Student: How can a nanobody grip a site that mixes greasy leucines and methionines with serines and acidic side chains? The target is the molecular chaperone TorD from Gordonibacter: MVESAEYRCELEQKKSAYALLSSLFLTLPDEELVGSLQALAATPASGDVGMHEIERYARERQGQPVEETLAELARDRVHLMRGVNKNELRPPYESLYVSSPAQGTLGSLNRFYAESGCRMSDDVKDSPDQIGVEFAFMEHLLSEELAALDEGDADRAEEAARTRERFLSQHLGRWAYEYAKEMKAAAQTGFYRGIAVMIMEAA

The starting nanobody is: QVQLVESGGGLVQAGDSLRLSCAASGRTESIFLMGWFRQAPGKERERVASILLFNSGTDYADSVKGRFTISRDNAKRTLYLQMNTLKPEDTAVYYCAAIDLVKGVYWGQGTQVTVSS

Here is the predicted structure of the unmutated complex.
Amino acid sequence: MVESAEYRCELEQKKSAYALLSSLFLTLPDEELVGSLQALAATPASGDVGMHEIERYARERQGQPVEETLAELARDRVHLMRGVNKNELRPPYESLYVSSPAQGTLGSLNRFYAESGCRMSDDVKDSPDQIGVEFAFMEHLLSEELAALDEGDADRAEEAARTRERFLSQHLGRWAYEYAKEMKAAAQTGFYRGIAVMIMEAA
Amino acid sequence: QVQLVESGGGLVQAGDSLRLSCAASGRTESIFLMGWFRQAPGKERERVASILLFNSGTDYADSVKGRFTISRDNAKRTLYLQMNTLKPEDTAVYYCAAIDLVKGVYWGQGTQVTVSS
């Protein structure tokens, strides 16, 4: 009972982390994000190292026009995730970080997604190997595991946990930490440096 | 698409305790921080306590540290604020807030806490 409660708490924390990370990689920064940062600047400081970078960034931009902060975040995102110009970071797609052929990597990812009954939103148009899509899948599996635990369905909970472990070993865990290290070194804002730290801790 | 509903406020005497609840409903997947704020008559809204959802990290305003405890029941999607050793200066409308990096900040409608001497 006590061990089960602690395990459940860890799953909830991981689910929240992957949901946040997925959202940040699958959506472009907009005025809503800047509003969230302004609200974050008004809250008590947390103990999380990655959040400290984001909190500092938000506090340092208090009073700055929203458009200016948004432009700064947009430039950094392009620098980290677009991968077009020679000074831009290699973008966050698994097939660019692993030695396997791209078709094989994408096929394996699609089999994982289909096998688990994962239904991507109709609005998601990113490649299956984009890091945000892989984060979304992790969040989905954690949600399935938590739901199964709540229903007392031990077999379904174990299956979700096994699938999560296989997905980490075969996909996300093979490259996400390396991307995050490069992202942290290349980031021009404390916002994306903090996100990079959060990826390194989640991986 | 997130609704926050506070409850548990009331009139109490100095030294008493109260526990506030904030029930969250709707699409909550991208909320990463929840917190309690308060606003006394004629004053600006101020932060009271917050909790990070991905590691349960908490923090408190100096004026309530040691007396108030924030906590969350993920299964019930409910945020709590345990307020002990209440003082007249704690009198305010207490608001629950949730921060979604994509959709901004959600606020509840507030619950009144009145502490008489």

Tutor: It has to cover nonpolar surface without stranding polar groups away from water or a partner. Every structure and outcome here is a computed estimate that only experiments could confirm. Numbering runs sequentially along each chain, with no antibody scheme.

Student: What does L53K/F54T do in CDR2?

Tutor: Computed binding goes down. Binder F54 originally lies against target S16, A17, L20, D48, M51 and M198. Threonine probably cannot fill that space, but the mutant has no reliable pose, and lysine may share the blame.

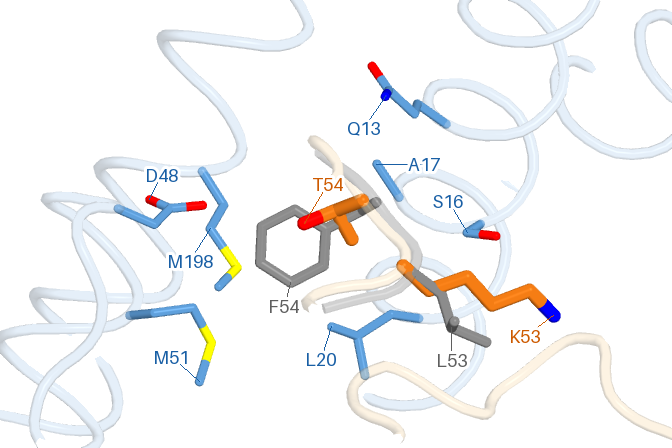
L53K/F54T near target S16, L20 and M51, with old side chains gray, new ones orange and target residues blue. In every panel, a dashed line is a polar contact in that particular model; the text goes by what most predictions agree on, which may be fewer bonds.

Student: And L101D, in CDR3?

Tutor: The modelled interface deteriorates. Binder L101 sits against target L20, L24 and L33, where burying a carboxylate should be costly. That is an inference, since the mutant's placement is uncertain.

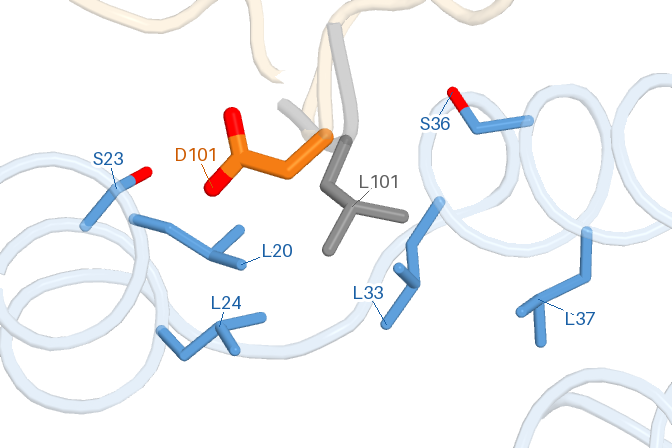
L101D laid onto the earlier pose, beside target L20, L24 and L33.

Student: What about S50F/F54K/N55H/D100Q?

Tutor: Computed binding drops, with no dependable pose. The substitutions remove the binder's F54 ring and its N55 side chain, which hydrogen bonds to target D48, but their effects cannot be separated.

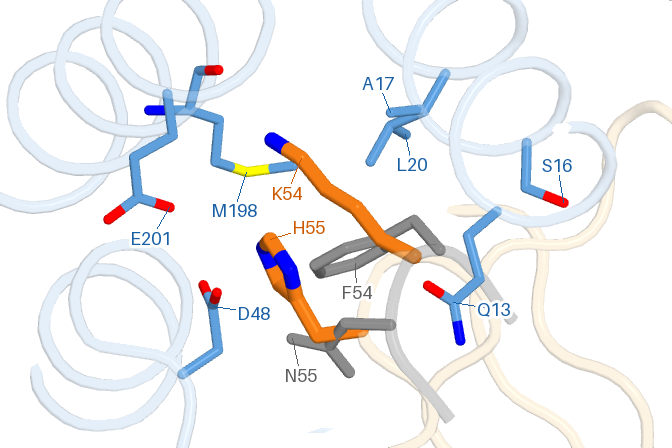
F54K and N55H laid onto the earlier pose, near target L20, D48 and M198.

Student: How does F54Y/S56G fare?

Tutor: The modelled interface improves, making this the working design. Binder Y54 keeps a ring against target M51 and M198 and adds a hydrogen bond to D48, while G56 gives up serine's bond to target Q13. Tyrosine plausibly suits a greasy patch with an acidic rim, though glycine could contribute too.

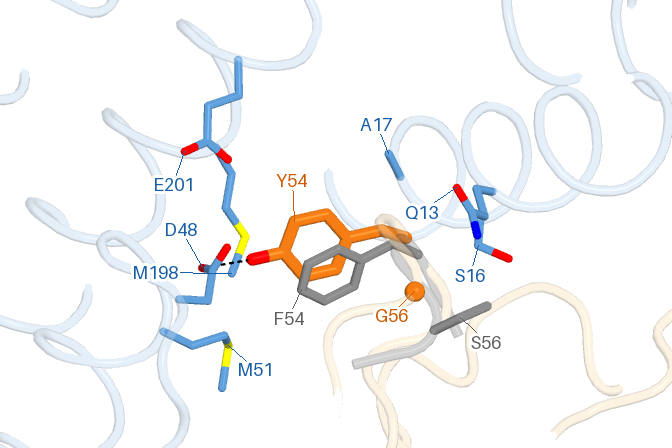
F54Y/S56G among target Q13, D48, M51 and M198.

Student: What happens with I99V?

Tutor: Computed binding goes down. Binder I99 rests on target L40, and valine, a carbon shorter, may not reach as well. Without a trustworthy pose, that remains a guess.

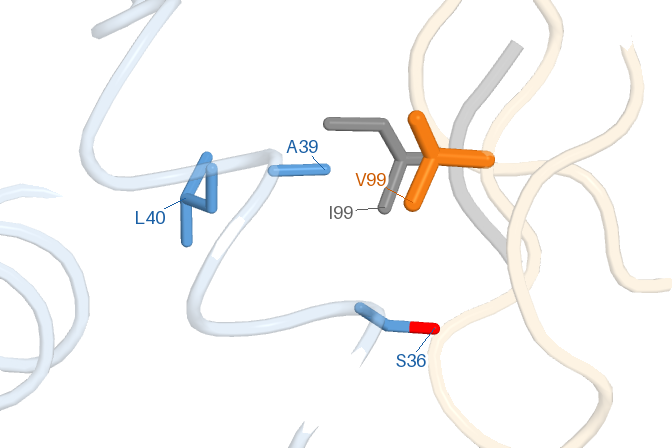
I99V beside target S36, A39 and L40.

Student: And V102Y?

Tutor: Computed binding goes up, and the working design takes this substitution. The binder's valine only grazes the target, whereas tyrosine lies against target S23, T27 and L33. The larger ring apparently covers surface that valine leaves unused.

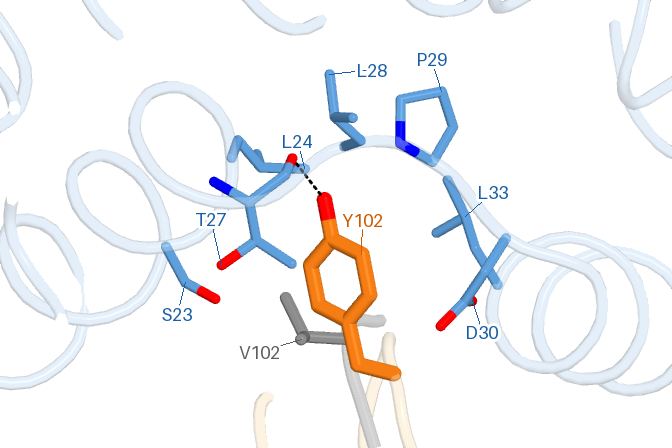
V102Y near target S23, T27 and L33.

Student: What comes of L33I/D100N?

Tutor: The modelled interface deteriorates sharply. Binder I33, in CDR1, picks up target M51 as binder Y54 loses it, and N100 keeps the backbone hydrogen bond to target S36. These shifts hardly explain so large a loss.

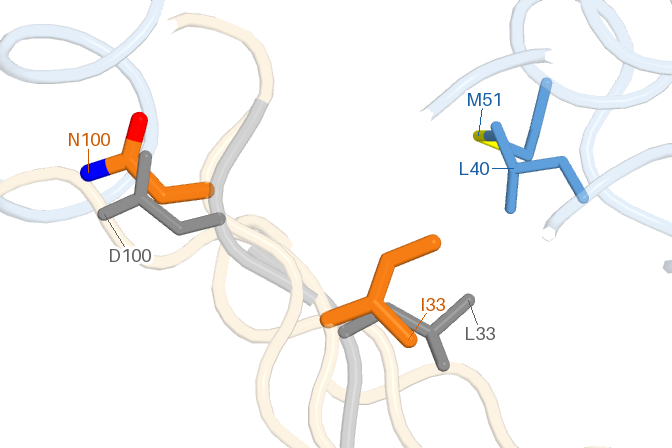
L33I/D100N, with target L40 and M51.

Student: And L33V/L101N?

Tutor: Computed binding falls steeply. Binder N101 hydrogen bonds to target S23 but loses leucine's contact with target L24 and L33. A polar bond seems a poor trade for that packing, although the binder's L33V is also present.

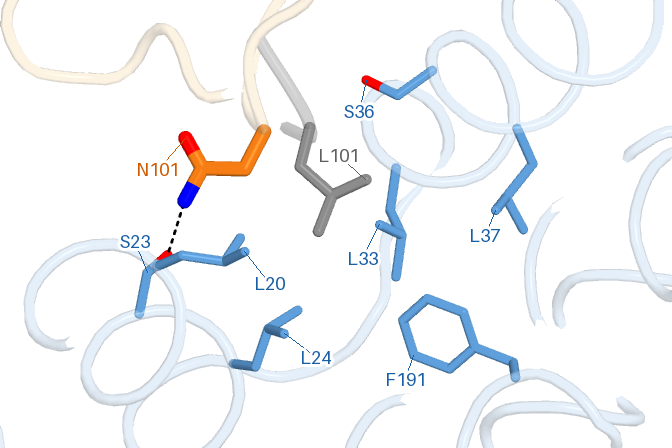
L101N among target L20, S23, L24 and L33.

Student: What about S30N/L53P?

Tutor: The modelled interface improves, and both substitutions join the working design. Binder N30, in CDR1, hydrogen bonds to target S23, where serine has no steady partner. Proline, like leucine, only brushes target Q13 and S16, so any benefit from it may lie in shaping CDR2.

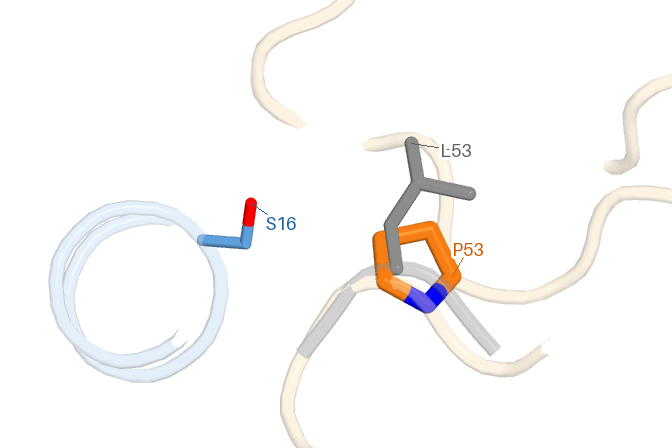
L53P beside target S16.

Student: How does N30W/N55Y/Y102Q/K103N do?

Tutor: Computed binding goes down a long way, and no convincing pose emerges. The binder gives up N30 and N55, which bond to target S23 and D48, along with Y102, which now also bonds to the target backbone at S23 and T27. Any of these losses could matter.

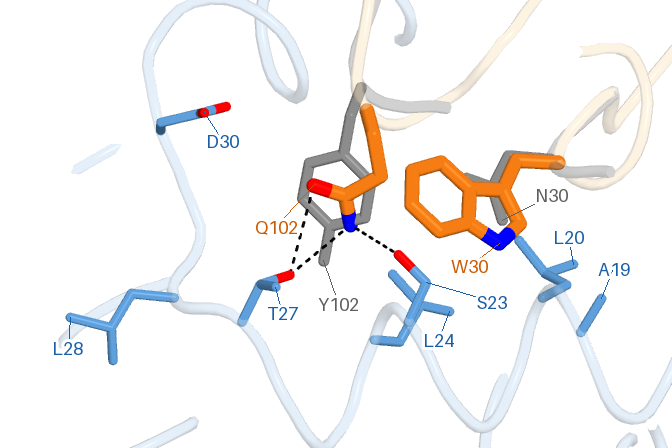
N30W and Y102Q around target L20, S23 and T27.

Student: And G57K?

Tutor: Computed binding is essentially unchanged, so the working design keeps glycine. The binder's lysine gains only a glancing contact with target E201, while binder I99 loses target A39. A nearby opposite charge seems insufficient by itself.

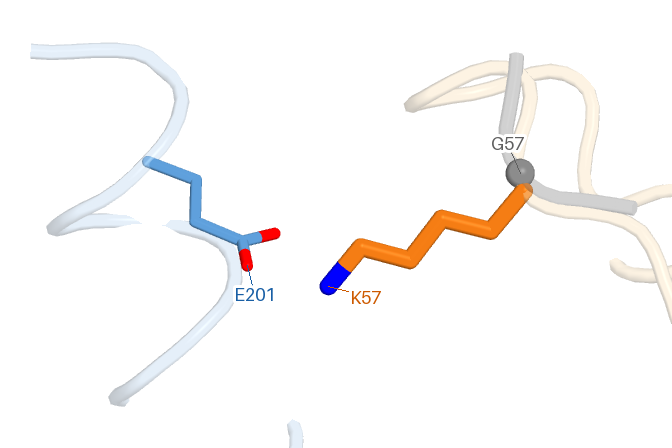
G57K near target E201.

Student: What does N55D/L101V do?

Tutor: The modelled interface deteriorates badly. Binder D55 replaces a hydrogen bond to target D48 with a negative charge close to both D48 and E201. Binder V101 keeps target L20 but no longer reaches target L24 or L33. Repulsion and lost packing are both plausible causes.

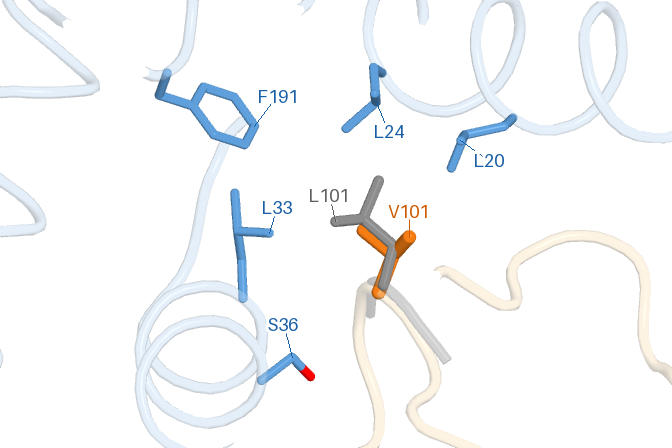
L101V facing target L20, L24 and L33.

Student: And Y54N/D100T/Y102F/K103D?

Tutor: Computed binding declines. Binder N54 retains only target A17 from tyrosine's broad footprint. Binder F102 still packs well but has no hydroxyl and loses the bonds to the target backbone. The backbones of binder L101 and G104 also let go of target S36, so no single substitution can be blamed.

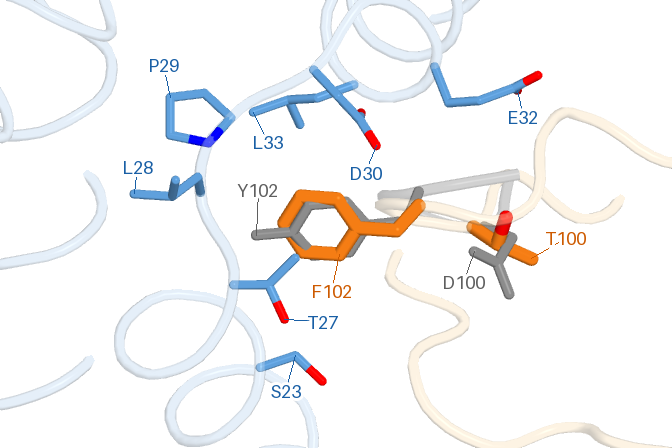
Y102F and D100T near target S23, T27 and L33.

Student: What about P53L/Y102V?

Tutor: Computed binding drops heavily. Both positions revert to their starting residues, and binder V102 merely skims the target, without tyrosine's packing or its bonds at target S23 and T27. That fits the earlier gain from V102Y alone, though losing proline may add to the cost.

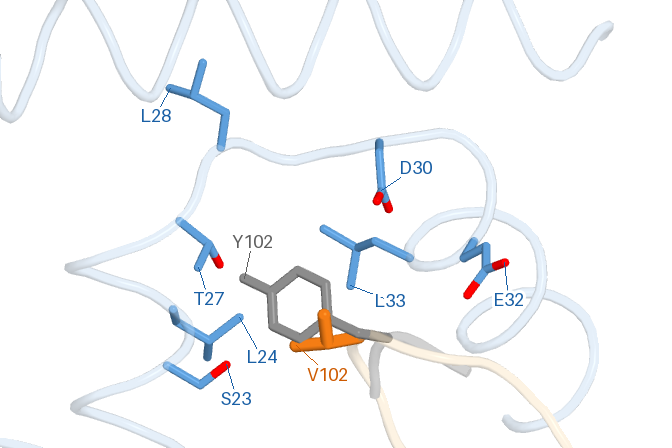
Y102V near target S23, T27 and L33.

Student: How does F32I/L33V/G57K/V105E turn out?

Tutor: The modelled interface improves, and this becomes the working design. Binder K57 now lies against target G47 and D48, plausibly a welcoming place for positive charge. Binder I32 keeps target M51 but loses L20 and L40, while binder V33 and E105 touch what their predecessors do. Since G57K alone is neutral, the gain appears to need at least one of the other substitutions.

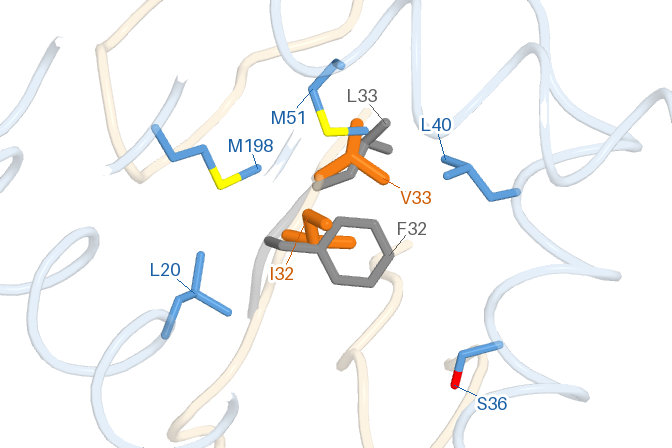
F32I and L33V near target L20, L40 and M51.

Student: And P53A?

Tutor: Computed binding goes down. Either residue makes only faint contact with target Q13 and S16, yet binder I32 and Y54 both slip off target M51. Proline's rigid backbone may help position its neighbours.

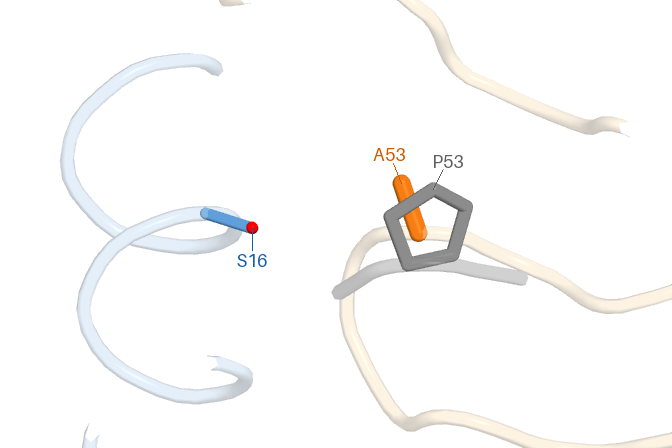
P53A beside target S16.

Student: What happens with D100P/G104L?

Tutor: The modelled interface deteriorates severely. Binder P100 keeps its backbone bond to target S36, but binder positions 101 and 104 lose theirs. Glycine may permit a CDR3 turn that leucine resists, or proline may distort the loop.

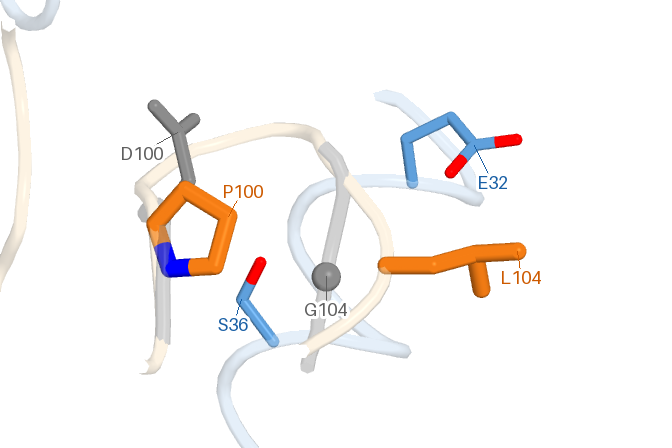
D100P/G104L near target E32 and S36.

Student: And N55L/Y102S?

Tutor: Computed binding falls substantially. Binder L55 touches target D48 but cannot hydrogen bond to it, and S102 loses the ring's contacts with target S23, T27 and L33. Serine's hydroxyl, on so short a side chain, seems no substitute for tyrosine.

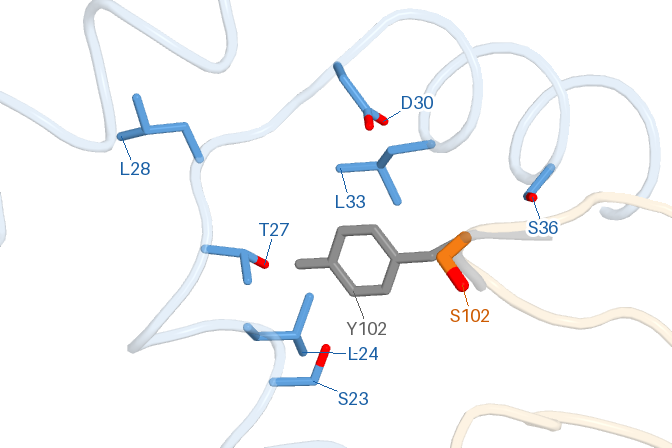
Y102S near target S23, T27 and L33.

Student: Which design comes out best overall?

Tutor: The working design carrying S30N/F32I/L33V/L53P/F54Y/S56G/G57K/V102Y/V105E, with a confidently modelled interface and predicted binding far above the start: QVQLVESGGGLVQAGDSLRLSCAASGRTENIIVMGWFRQAPGKERERVASILPYNGKTDYADSVKGRFTISRDNAKRTLYLQMNTLKPEDTAVYYCAAIDLYKGEYWGQGTQVTVSS

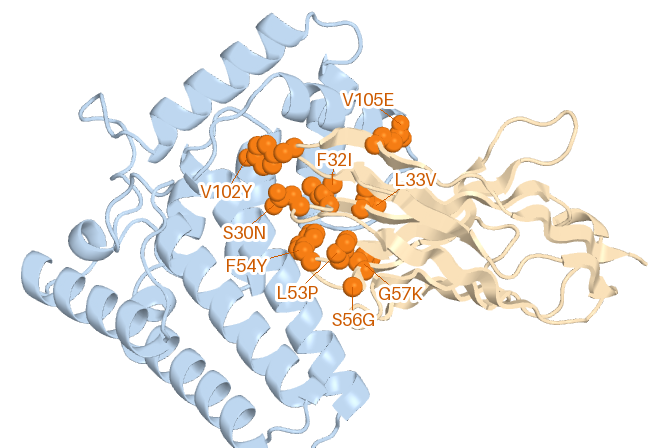
The final complex, with the target pale blue, the binder pale orange and side chains that differ from the start as orange spheres.

Student: So what does this target want from a binder?

Tutor: The predictions favor nonpolar packing bordered by hydrogen bonds. In CDR3, that means leucine at 101 against target L24, L33 and F191, tyrosine at 102 across target S23 and T27, and isoleucine at 99 by target L40. The loop's backbone, including G104, should stay able to bond to target S36.

In CDR2, they favor tyrosine at 54 against target M51 and M198, with Y54 and N55 both bonding to target D48, and proline over alanine at 53. Binder N30 and K57 add contacts at target S23 and D48, though each is adopted only alongside other substitutions.

They disfavor shrinking binder positions 54, 99, 101 or 102, putting a polar or charged side chain at 101, and placing an acid at 55 beside target D48 and E201. Much of this comes from combined substitutions, so the clearest single-position evidence is for P53, I99, L101 and Y102.